Engineer: What surface does the binder cover on our target, subunit E of the A-type ATP synthase from Thermoplasmata?

Analyst: It lies along a long helix that mixes charged and nonpolar side chains, and continues into a largely hydrophobic groove between neighboring helices.

Engineer: The target sequence is: MSLDKLVAQIEEDANREIDRIIGEAKAEVEKKIKEAEKEAKKEGSLLLQRAEREFENLRRSELSRVQHEVRMDVLKKKEEIINECFSKAMERFRKLSGKEYVGFVKPLVEKSIKEVGKNCVILPSREEDKRLAKELGLSVSDEMVKATGGVVVKSKDGRVTIDNTFEGMLKRMESEIRERVGGLLFMEM

The starting design, a minibinder with two helices, is: MLKKKKKKAKKELKKVIKPYLKKIKEAFKYFQREFDELEDSDGDSDEVKEKYKILSKSFLKKLEAAKPELEKIAFYMLMRMFMDFAE

Predicted structure:
């Protein structure tokens, strides 16, 4: 057996031991890198999921606020239009005169006569009311009522007062009138 | 009788009002449909918010333009209600 072969064997054994140590160190480093990558991926996924949830909540909140604002603007505009239409309609009633005006007021007075009798007193809002009362054979008060139109009917004993002014009738029917006008105009009924 | 006159007046009032109500009803249906479509939208928040504002503005303009017809309808309705009150 040559000395050269013995030396070569010793070198081969040493090289295998070095390769084994290096191999174990590489495996340990790879394991730590994979664990770090897995932990980083998990942490990143959780942060992304949380961020997505937070953005969706913010998105829902902002859209809900805008939706509410639009609904309120529409409701406000509906109210404005109803009030303007109501005001314009009352202006048209104020402009009624002659036969048209008497045509609206006369049935109201006739109904009141049936309730309180012909011995009633008419409180006029206009000159047409005085003429109408005279034609119907009713007493007329010197006192005029402050109204767009219509009359007040009082019994002779003063115990019964029927407010047939346009304002009085409107006040008694206000919620029903507003609901009906709104419902027909905007189909909310 | 007054009941017969009231029924005839109501029928005639409906004939006058019907064409005006149709236009308003169509505008309301359009607004409601577009509003509902935006509620289901997945678009960008700023983009969807702008679409709501445009829809609202367009609808309010249509209501304002229909105001003369709405005023006529309101007057006829008040006339009918006063006549009903007298009866």
């Amino acid at each position: 057996m040559s000395l050269d072969k013995l030396v070569a064997q010793i070198e081969e054994d040493a090289n295998r031991e070095i390769d084994r140590i290096i191999g174990e160190a590489k495996a340990e480093v790879e394991k730590k890198i994979k664990e770090a990558e897995k932990e980083a991926k998990k942490e990143g996924s959780l942060l992304l999921q949380r961020a997505e949830r937070e953005f969706e909540n913010l998105r829902r909140s902002e859209l809900s606020r805008v939706q509410h604002e639009v609904r309120m603007d529409v409701l406000k505009k509906k109210e404005e239009i109803i009030n303007e239409c109501f005001s314009k309609a009352m202006e048209r009633f104020r402009k009624l005169s002659g036969k048209e005006y008497v045509g609206f007021v006369k049935p109201l007075v006739e109904k009141s006569i049936k309730e309180v009798g012909k011995n009633c007193v008419i409180l006029p809002s206009r000159e047409e009311d005085k003429r109408l009362a005279k034609e119907l054979g009713l007493s007329v008060s010197d006192e005029m009522v402050k109204a767009t139109g219509g009359v007040v009917v009082k019994s002779k004993d003063g115990r019964v007062t029927i407010d047939n002014t346009f304002e009085g009738m409107l006040k008694r029917m206000e919620s029903e009138i507003r609901e009906r006008v709104g419902g027909l105009l905007f189909m909310e009924m | 009788m007054l009941k017969k006159k009231k029924k005839k007046a109501k029928k005639e009032l409906k004939k006058v009002i019907k064409p005006y109500l149709k236009k308003i009803k169509e505008a309301f249906k359009y607004f409601q449909r577009e509003f509902d479509e935006l509620e289901d939208s997945d678009g960008d928040s700023d983009e969807v918010k702008e679409k709501y504002k445009i829809l609202s503005k367009s609808f309010l303009k249509k209501l304002e333009a229909a105001k003369p017809e709405l005023e006529k309808i309101a007057f006829y309705m008040l006339m009918r209600m006063f006549m009903d009150f007298a009866e």

Analyst: Every structure and outcome here comes from prediction, with no assay behind it. Each candidate is compared with the parent sequence, the best design so far.

Engineer: What comes of Phe75His with Phe82Leu, both in the binder's second helix?

Analyst: By the model, binding becomes less likely, so neither is kept. Binder Phe75 rests on target Ala89, Arg92 and Phe93, and binder Phe82 on target Phe93 and Met169. The candidate has no reliable pose, so I can only infer that this patch prefers large aromatic rings.

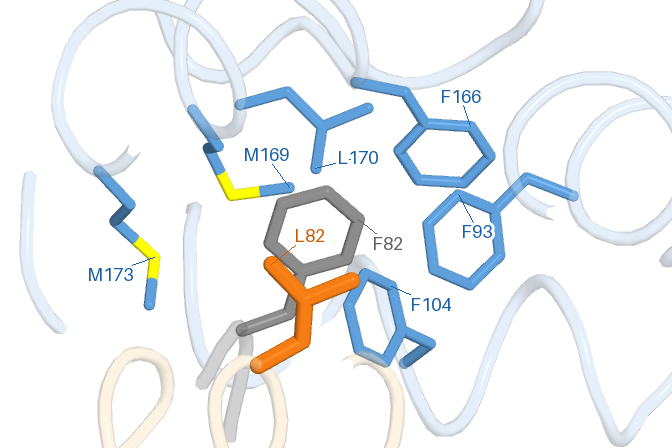
Phe82Leu near target Phe93, Phe104 and Met169, with the old side chain gray, the new one orange and target residues blue. Only one of the repeated predictions is pictured each time, with dashes for its possible hydrogen bonds; the description keeps to bonds found in a majority of the models.

Engineer: And Phe28Val with Gln32Glu, in the first helix?

Analyst: This candidate is predicted to be more likely to bind, and becomes the parent sequence. Phe28 lies against target Lys78 and Phe186, whereas valine only grazes Phe186. Gln32 has no steady partner, and glutamate just brushes target Met189. These contacts don't explain the gain.

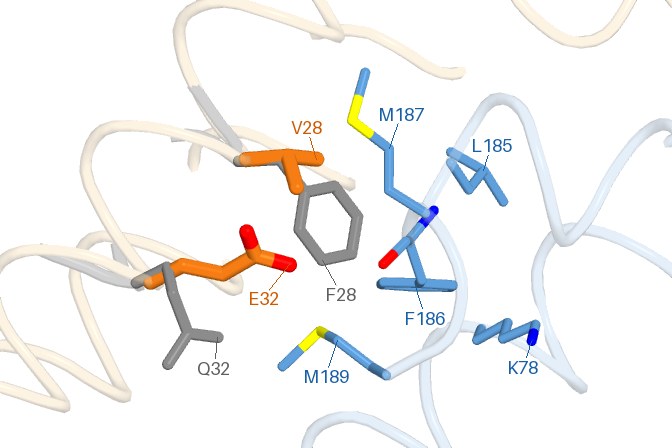
Phe28Val and Gln32Glu beside target Lys78, Phe186 and Met189.

Engineer: What about Glu39Asp, Glu64Tyr and Glu71Leu?

Analyst: The modelled chance of binding falls, and all are dropped. The shorter Asp39 loses the salt bridge to target Arg71. Tyr64 trades another, to target Lys77, for packing on Ile81. Leu71 meets target Cys85 and Lys88 as glutamate does, but without the charge. Lost charge pairing is a plausible cause.

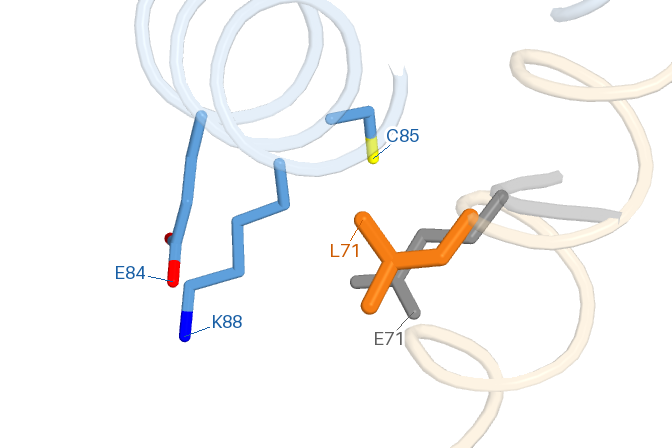
Glu71Leu with target Glu84, Cys85 and Lys88.

Engineer: How do Glu64Asp and Met77Ser fare?

Analyst: They make binding more likely in the model, and both carry forward. Asp64 keeps the salt bridge to target Lys77. Binder Met77 leans on target Arg180, Val181 and Leu184, while serine hardly reaches Arg180. Binder Leu70 also gains target Cys85, so shedding bulk may let the helix settle differently.

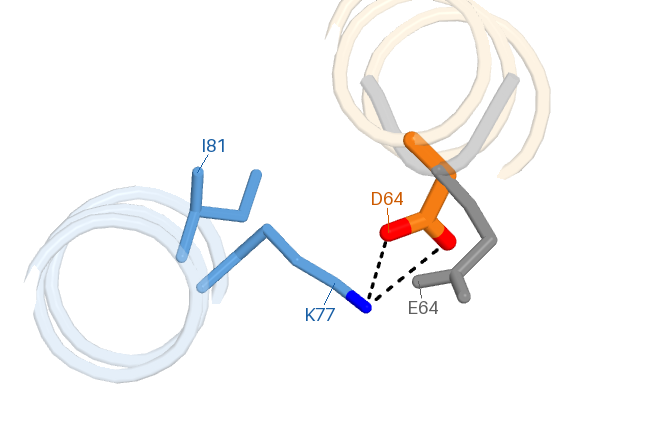
Glu64Asp near target Lys77 and Ile81.

Engineer: Suppose we take Ser45Asp and Leu60Met?

Analyst: That design is less likely to bind, by the model, so the parent sequence stands. Asp45 turns a glancing contact with target Arg59 into a salt bridge, and Met60 adds target Asp73 to leucine's partners, Val74 and Lys77. However, binder Ser41 loses its backbone hydrogen bond to Arg59, and binder Leu2 leaves target Pro107. The new contacts may come at the expense of existing ones.

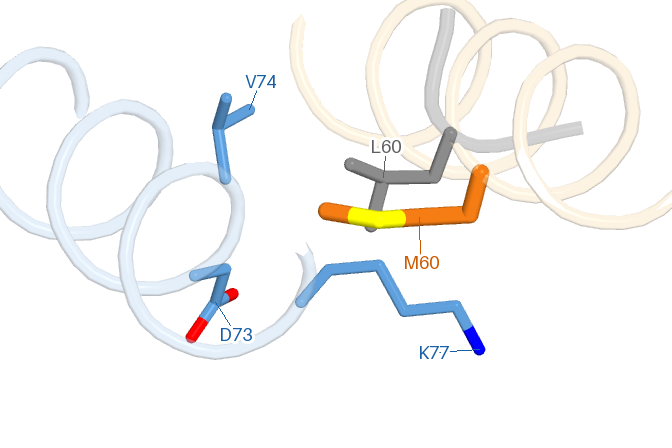
Leu60Met alongside target Asp73, Val74 and Lys77.

Engineer: What if Val28Phe, Glu32Gln and Ser77Met restore those starting residues?

Analyst: Binding is predicted to be less likely, and the reversions are discarded. Val28 by now sits against target Met187, while phenylalanine only skims Phe186. Position 32 has no steady partner either way. Met77 regains target Arg180, Val181 and Leu184, but binder Leu70 and Leu78 lose target Cys85 and Phe86, respectively. That fits the idea that bulk at binder position 77 hinders its neighbors, though it isn't isolated.

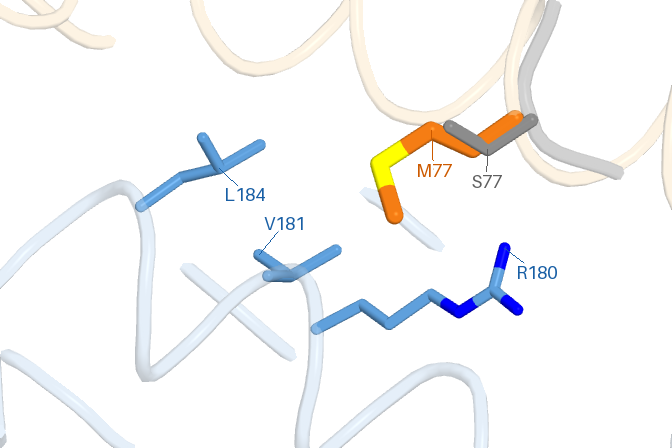
Ser77Met facing target Arg180, Val181 and Leu184.

Engineer: Where do Lys5Asn, Phe35Thr and Leu78Tyr leave us?

Analyst: With a design far less likely to bind, by the model, so nothing is kept. Asn5 loses lysine's faint contact with target Glu100 and Gly103. Thr35 gives up all of phenylalanine's packing on target Gln67, Val70 and Arg71. Tyr78 adds target Ala89 and Leu170 to leucine's Phe86, Phe93 and Ile177, but brings a hydroxyl into an oily pocket. Either the lost ring or the buried polar group could be costly.

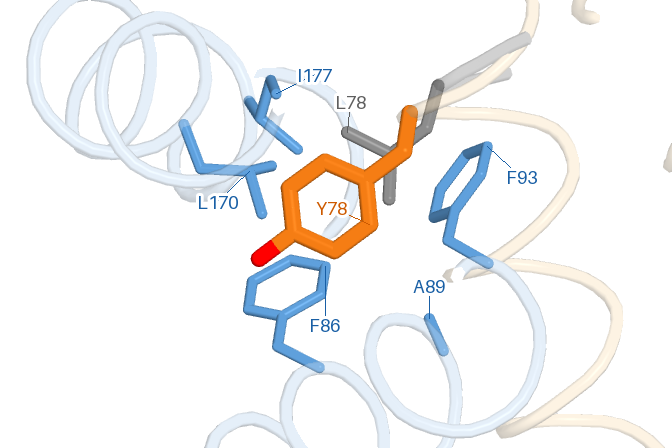
Leu78Tyr among target Phe86, Ala89, Phe93, Leu170 and Ile177.

Engineer: What happens with Leu63Phe and Ser77His?

Analyst: The predicted likelihood of binding drops sharply, and the parent sequence stays. Binder Leu63 nestles against target Lys77 and Phe186, while binder Ser77 scarcely meets target Arg180. The candidate has no dependable pose from which to read contacts. Both side chains grow, so crowding is a reasonable guess.

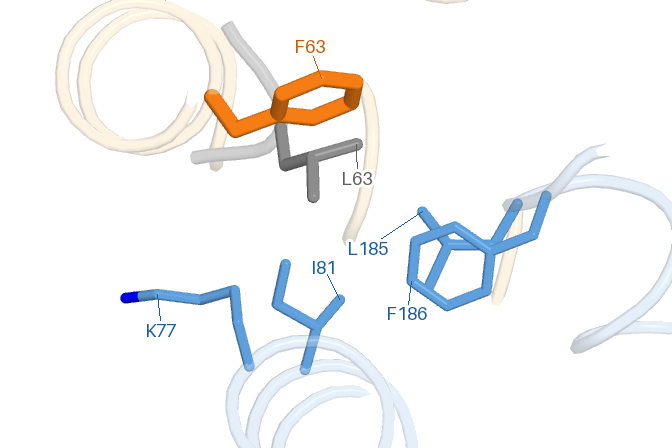
Leu63Phe, overlaid on the earlier design's pose, with target Lys77, Ile81 and Phe186.

Engineer: And Ala74Val, Phe75Tyr and Phe85Asn together?

Analyst: The model rates this candidate more likely to bind, making it the new parent sequence. Binder Val74 keeps alanine's contacts with target Cys85 and Phe86 and also reaches Val181, perhaps filling a nonpolar gap. Tyr75 preserves the ring's packing on target Ala89, Arg92 and Phe93. Asn85 retains the backbone hydrogen bond to target Lys111 and shifts from Met169 to Met173. No single change can be credited.

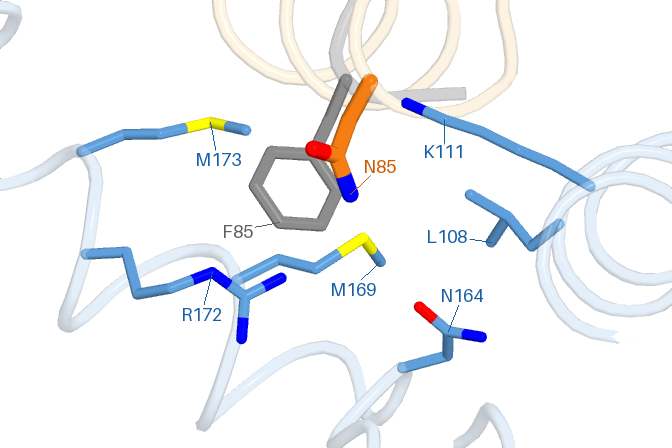
Phe85Asn near target Lys111, Met169 and Met173.

Engineer: What do Leu2Ala, Ser45Asp and Met79Gln do?

Analyst: They leave the design less likely to bind in the model, and are set aside. Ala2 loses leucine's hold on target Pro107. Asp45 again pairs with target Arg59, where serine only brushes Leu63. Met79 touches target Phe93 and Phe104, but polar glutamine keeps just Phe104. Binder Tyr20 also loses its packing and hydrogen bond with target Leu185. Reduced nonpolar contact may outweigh the salt bridge.

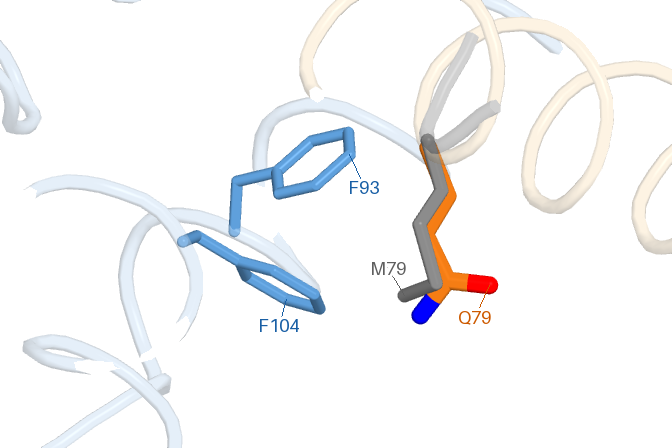
Met79Gln beside target Phe93 and Phe104.

Engineer: How about Phe59Tyr with Met79Gln?

Analyst: Predicted binding becomes much less likely, so neither stays. Binder Tyr59 keeps the ring's contact with target Val74 and adds Lys78. This time Gln79 touches both target Phe93 and Phe104, though an amide probably suits them less than methionine does. Binder Leu2, Lys5 and Tyr20 all lose contacts, suggesting that the first helix is disturbed.

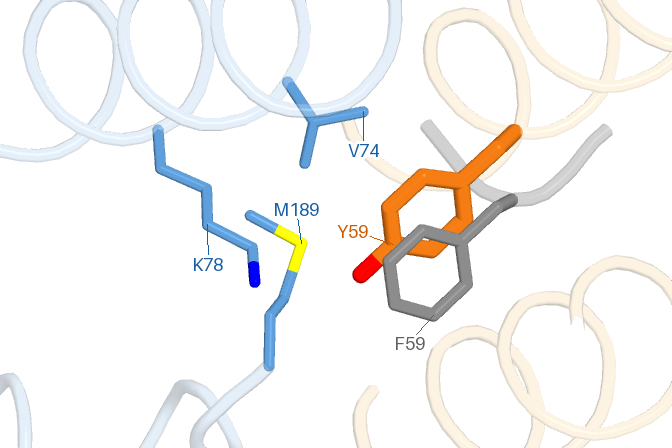
Phe59Tyr with target Val74, Lys78 and Met189.

Engineer: What is the outcome for Phe35Met and Lys72Phe?

Analyst: The candidate is less likely to bind, by the model, and the parent sequence holds. Met35 retains target Val70 and Arg71 but loses Gln67. Phe72, like lysine, only grazes target Arg92. Binder Glu32 gains a salt bridge to Arg71, while binder Leu2, Lys5 and Tyr20 again lose contacts. Taken with the threonine candidate, this hints that position 35 prefers a broad ring.

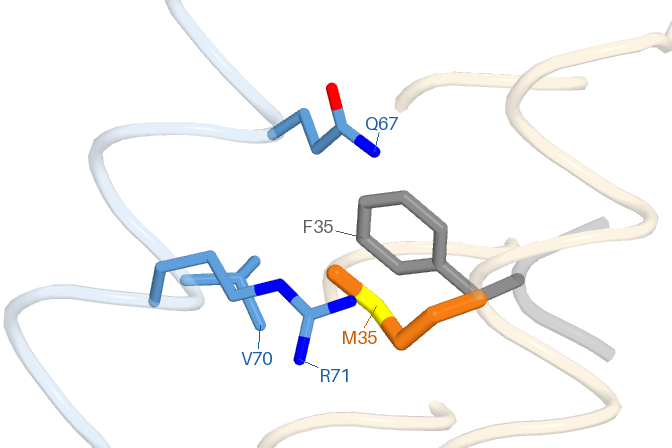
Phe35Met against target Gln67, Val70 and Arg71.

Engineer: And if the changes are Lys5Leu and Ser56Lys?

Analyst: Binding is about as likely as before in the model, so the parent sequence is retained. Binder position 5 moves from target Gly103 to Phe104. Lys56 keeps serine's contact with target Val70 and adds a salt bridge to Asp73. Such a pair may earn little if water already satisfies both charges.

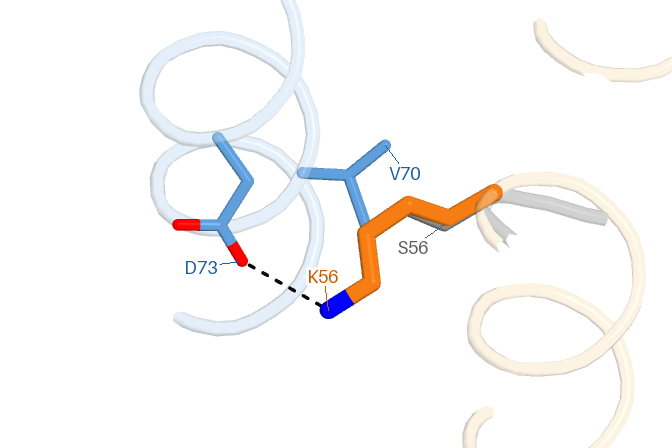
Ser56Lys near target Val70 and Asp73.

Engineer: What about pairing Leu2Ala with Phe59Tyr?

Analyst: By the model, the pair is far less likely to bind, and is not adopted. Ala2 again loses target Pro107. Tyr59 keeps target Val74 and now hydrogen bonds to Lys78, but binder Tyr20 comes away from target Leu185. Both Tyr59 candidates fall steeply, while the one combining Ala2, Asp45 and Gln79 falls less. That makes the added hydroxyl a suspect, although it never appears alone.

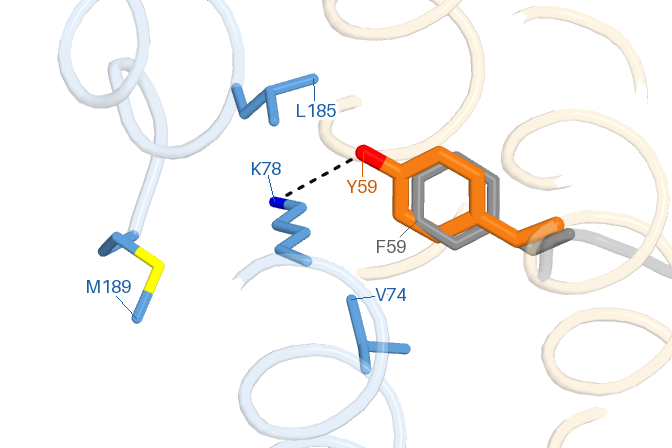
Phe59Tyr among target Val74, Lys78, Leu185 and Met189.

Engineer: How do Asn85Ala and Ala86Gly, near the binder's C-terminus, compare?

Analyst: The predicted chance of binding is essentially unchanged, and the parent sequence stays. Ala85 loses asparagine's contact with target Met173 but keeps the backbone hydrogen bond to Lys111, which needs no particular side chain. Gly86 only skims target Pro107 and Leu108, where alanine fits against them. These two side chains seem to contribute little.

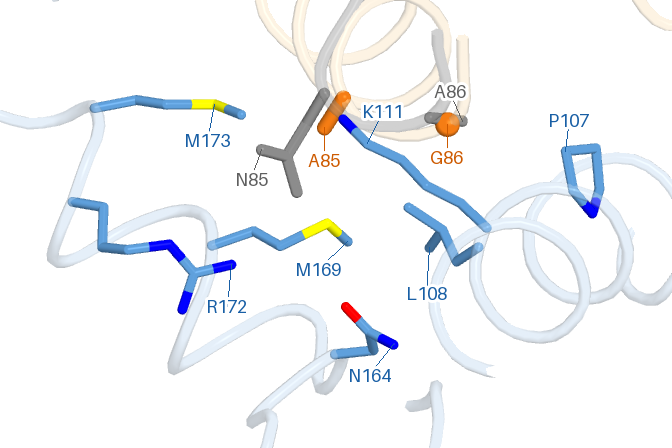
Asn85Ala and Ala86Gly near target Pro107, Leu108, Lys111 and Met173.

Engineer: Which design is best overall?

Analyst: The one carrying Phe28Val, Gln32Glu, Glu64Asp, Ala74Val, Phe75Tyr, Met77Ser and Phe85Asn. It has a confidently modelled interface and is predicted to be far more likely to bind than the start.

Its sequence is: MLKKKKKKAKKELKKVIKPYLKKIKEAVKYFEREFDELEDSDGDSDEVKEKYKILSKSFLKKLDAAKPELEKIVYYSLMRMFMDNAE

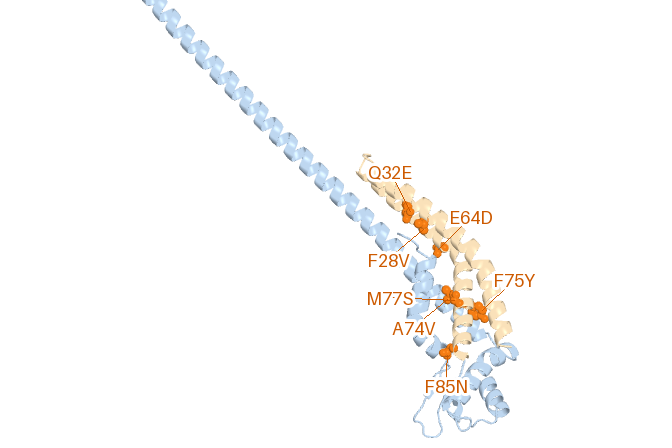
The whole final complex, with the target pale blue, the binder pale orange and side chains that differ from the start as orange spheres.

Engineer: So what does this target want from a binder?

Analyst: The predictions favor nonpolar side chains in the groove around target Phe86, Phe93, Phe104 and Ile177, supplied by binder Val74, Leu78, Met79 and Met81, with aromatic rings at 75 and 82. Along the long helix, they favor binder Phe35, Tyr52 and Phe59 over target Val70 and Val74, and acids at binder 39 and 64 that reach target Arg71 and Lys77. Binder Leu2 and Tyr20 add contacts at target Pro107 and Leu185.

They lean against extra bulk at binder 63 and 77, hydroxyls at 59 and 78, glutamine at 79, and adding salt bridges at the cost of existing contacts. Because the changes come in groups, each preference remains an inference.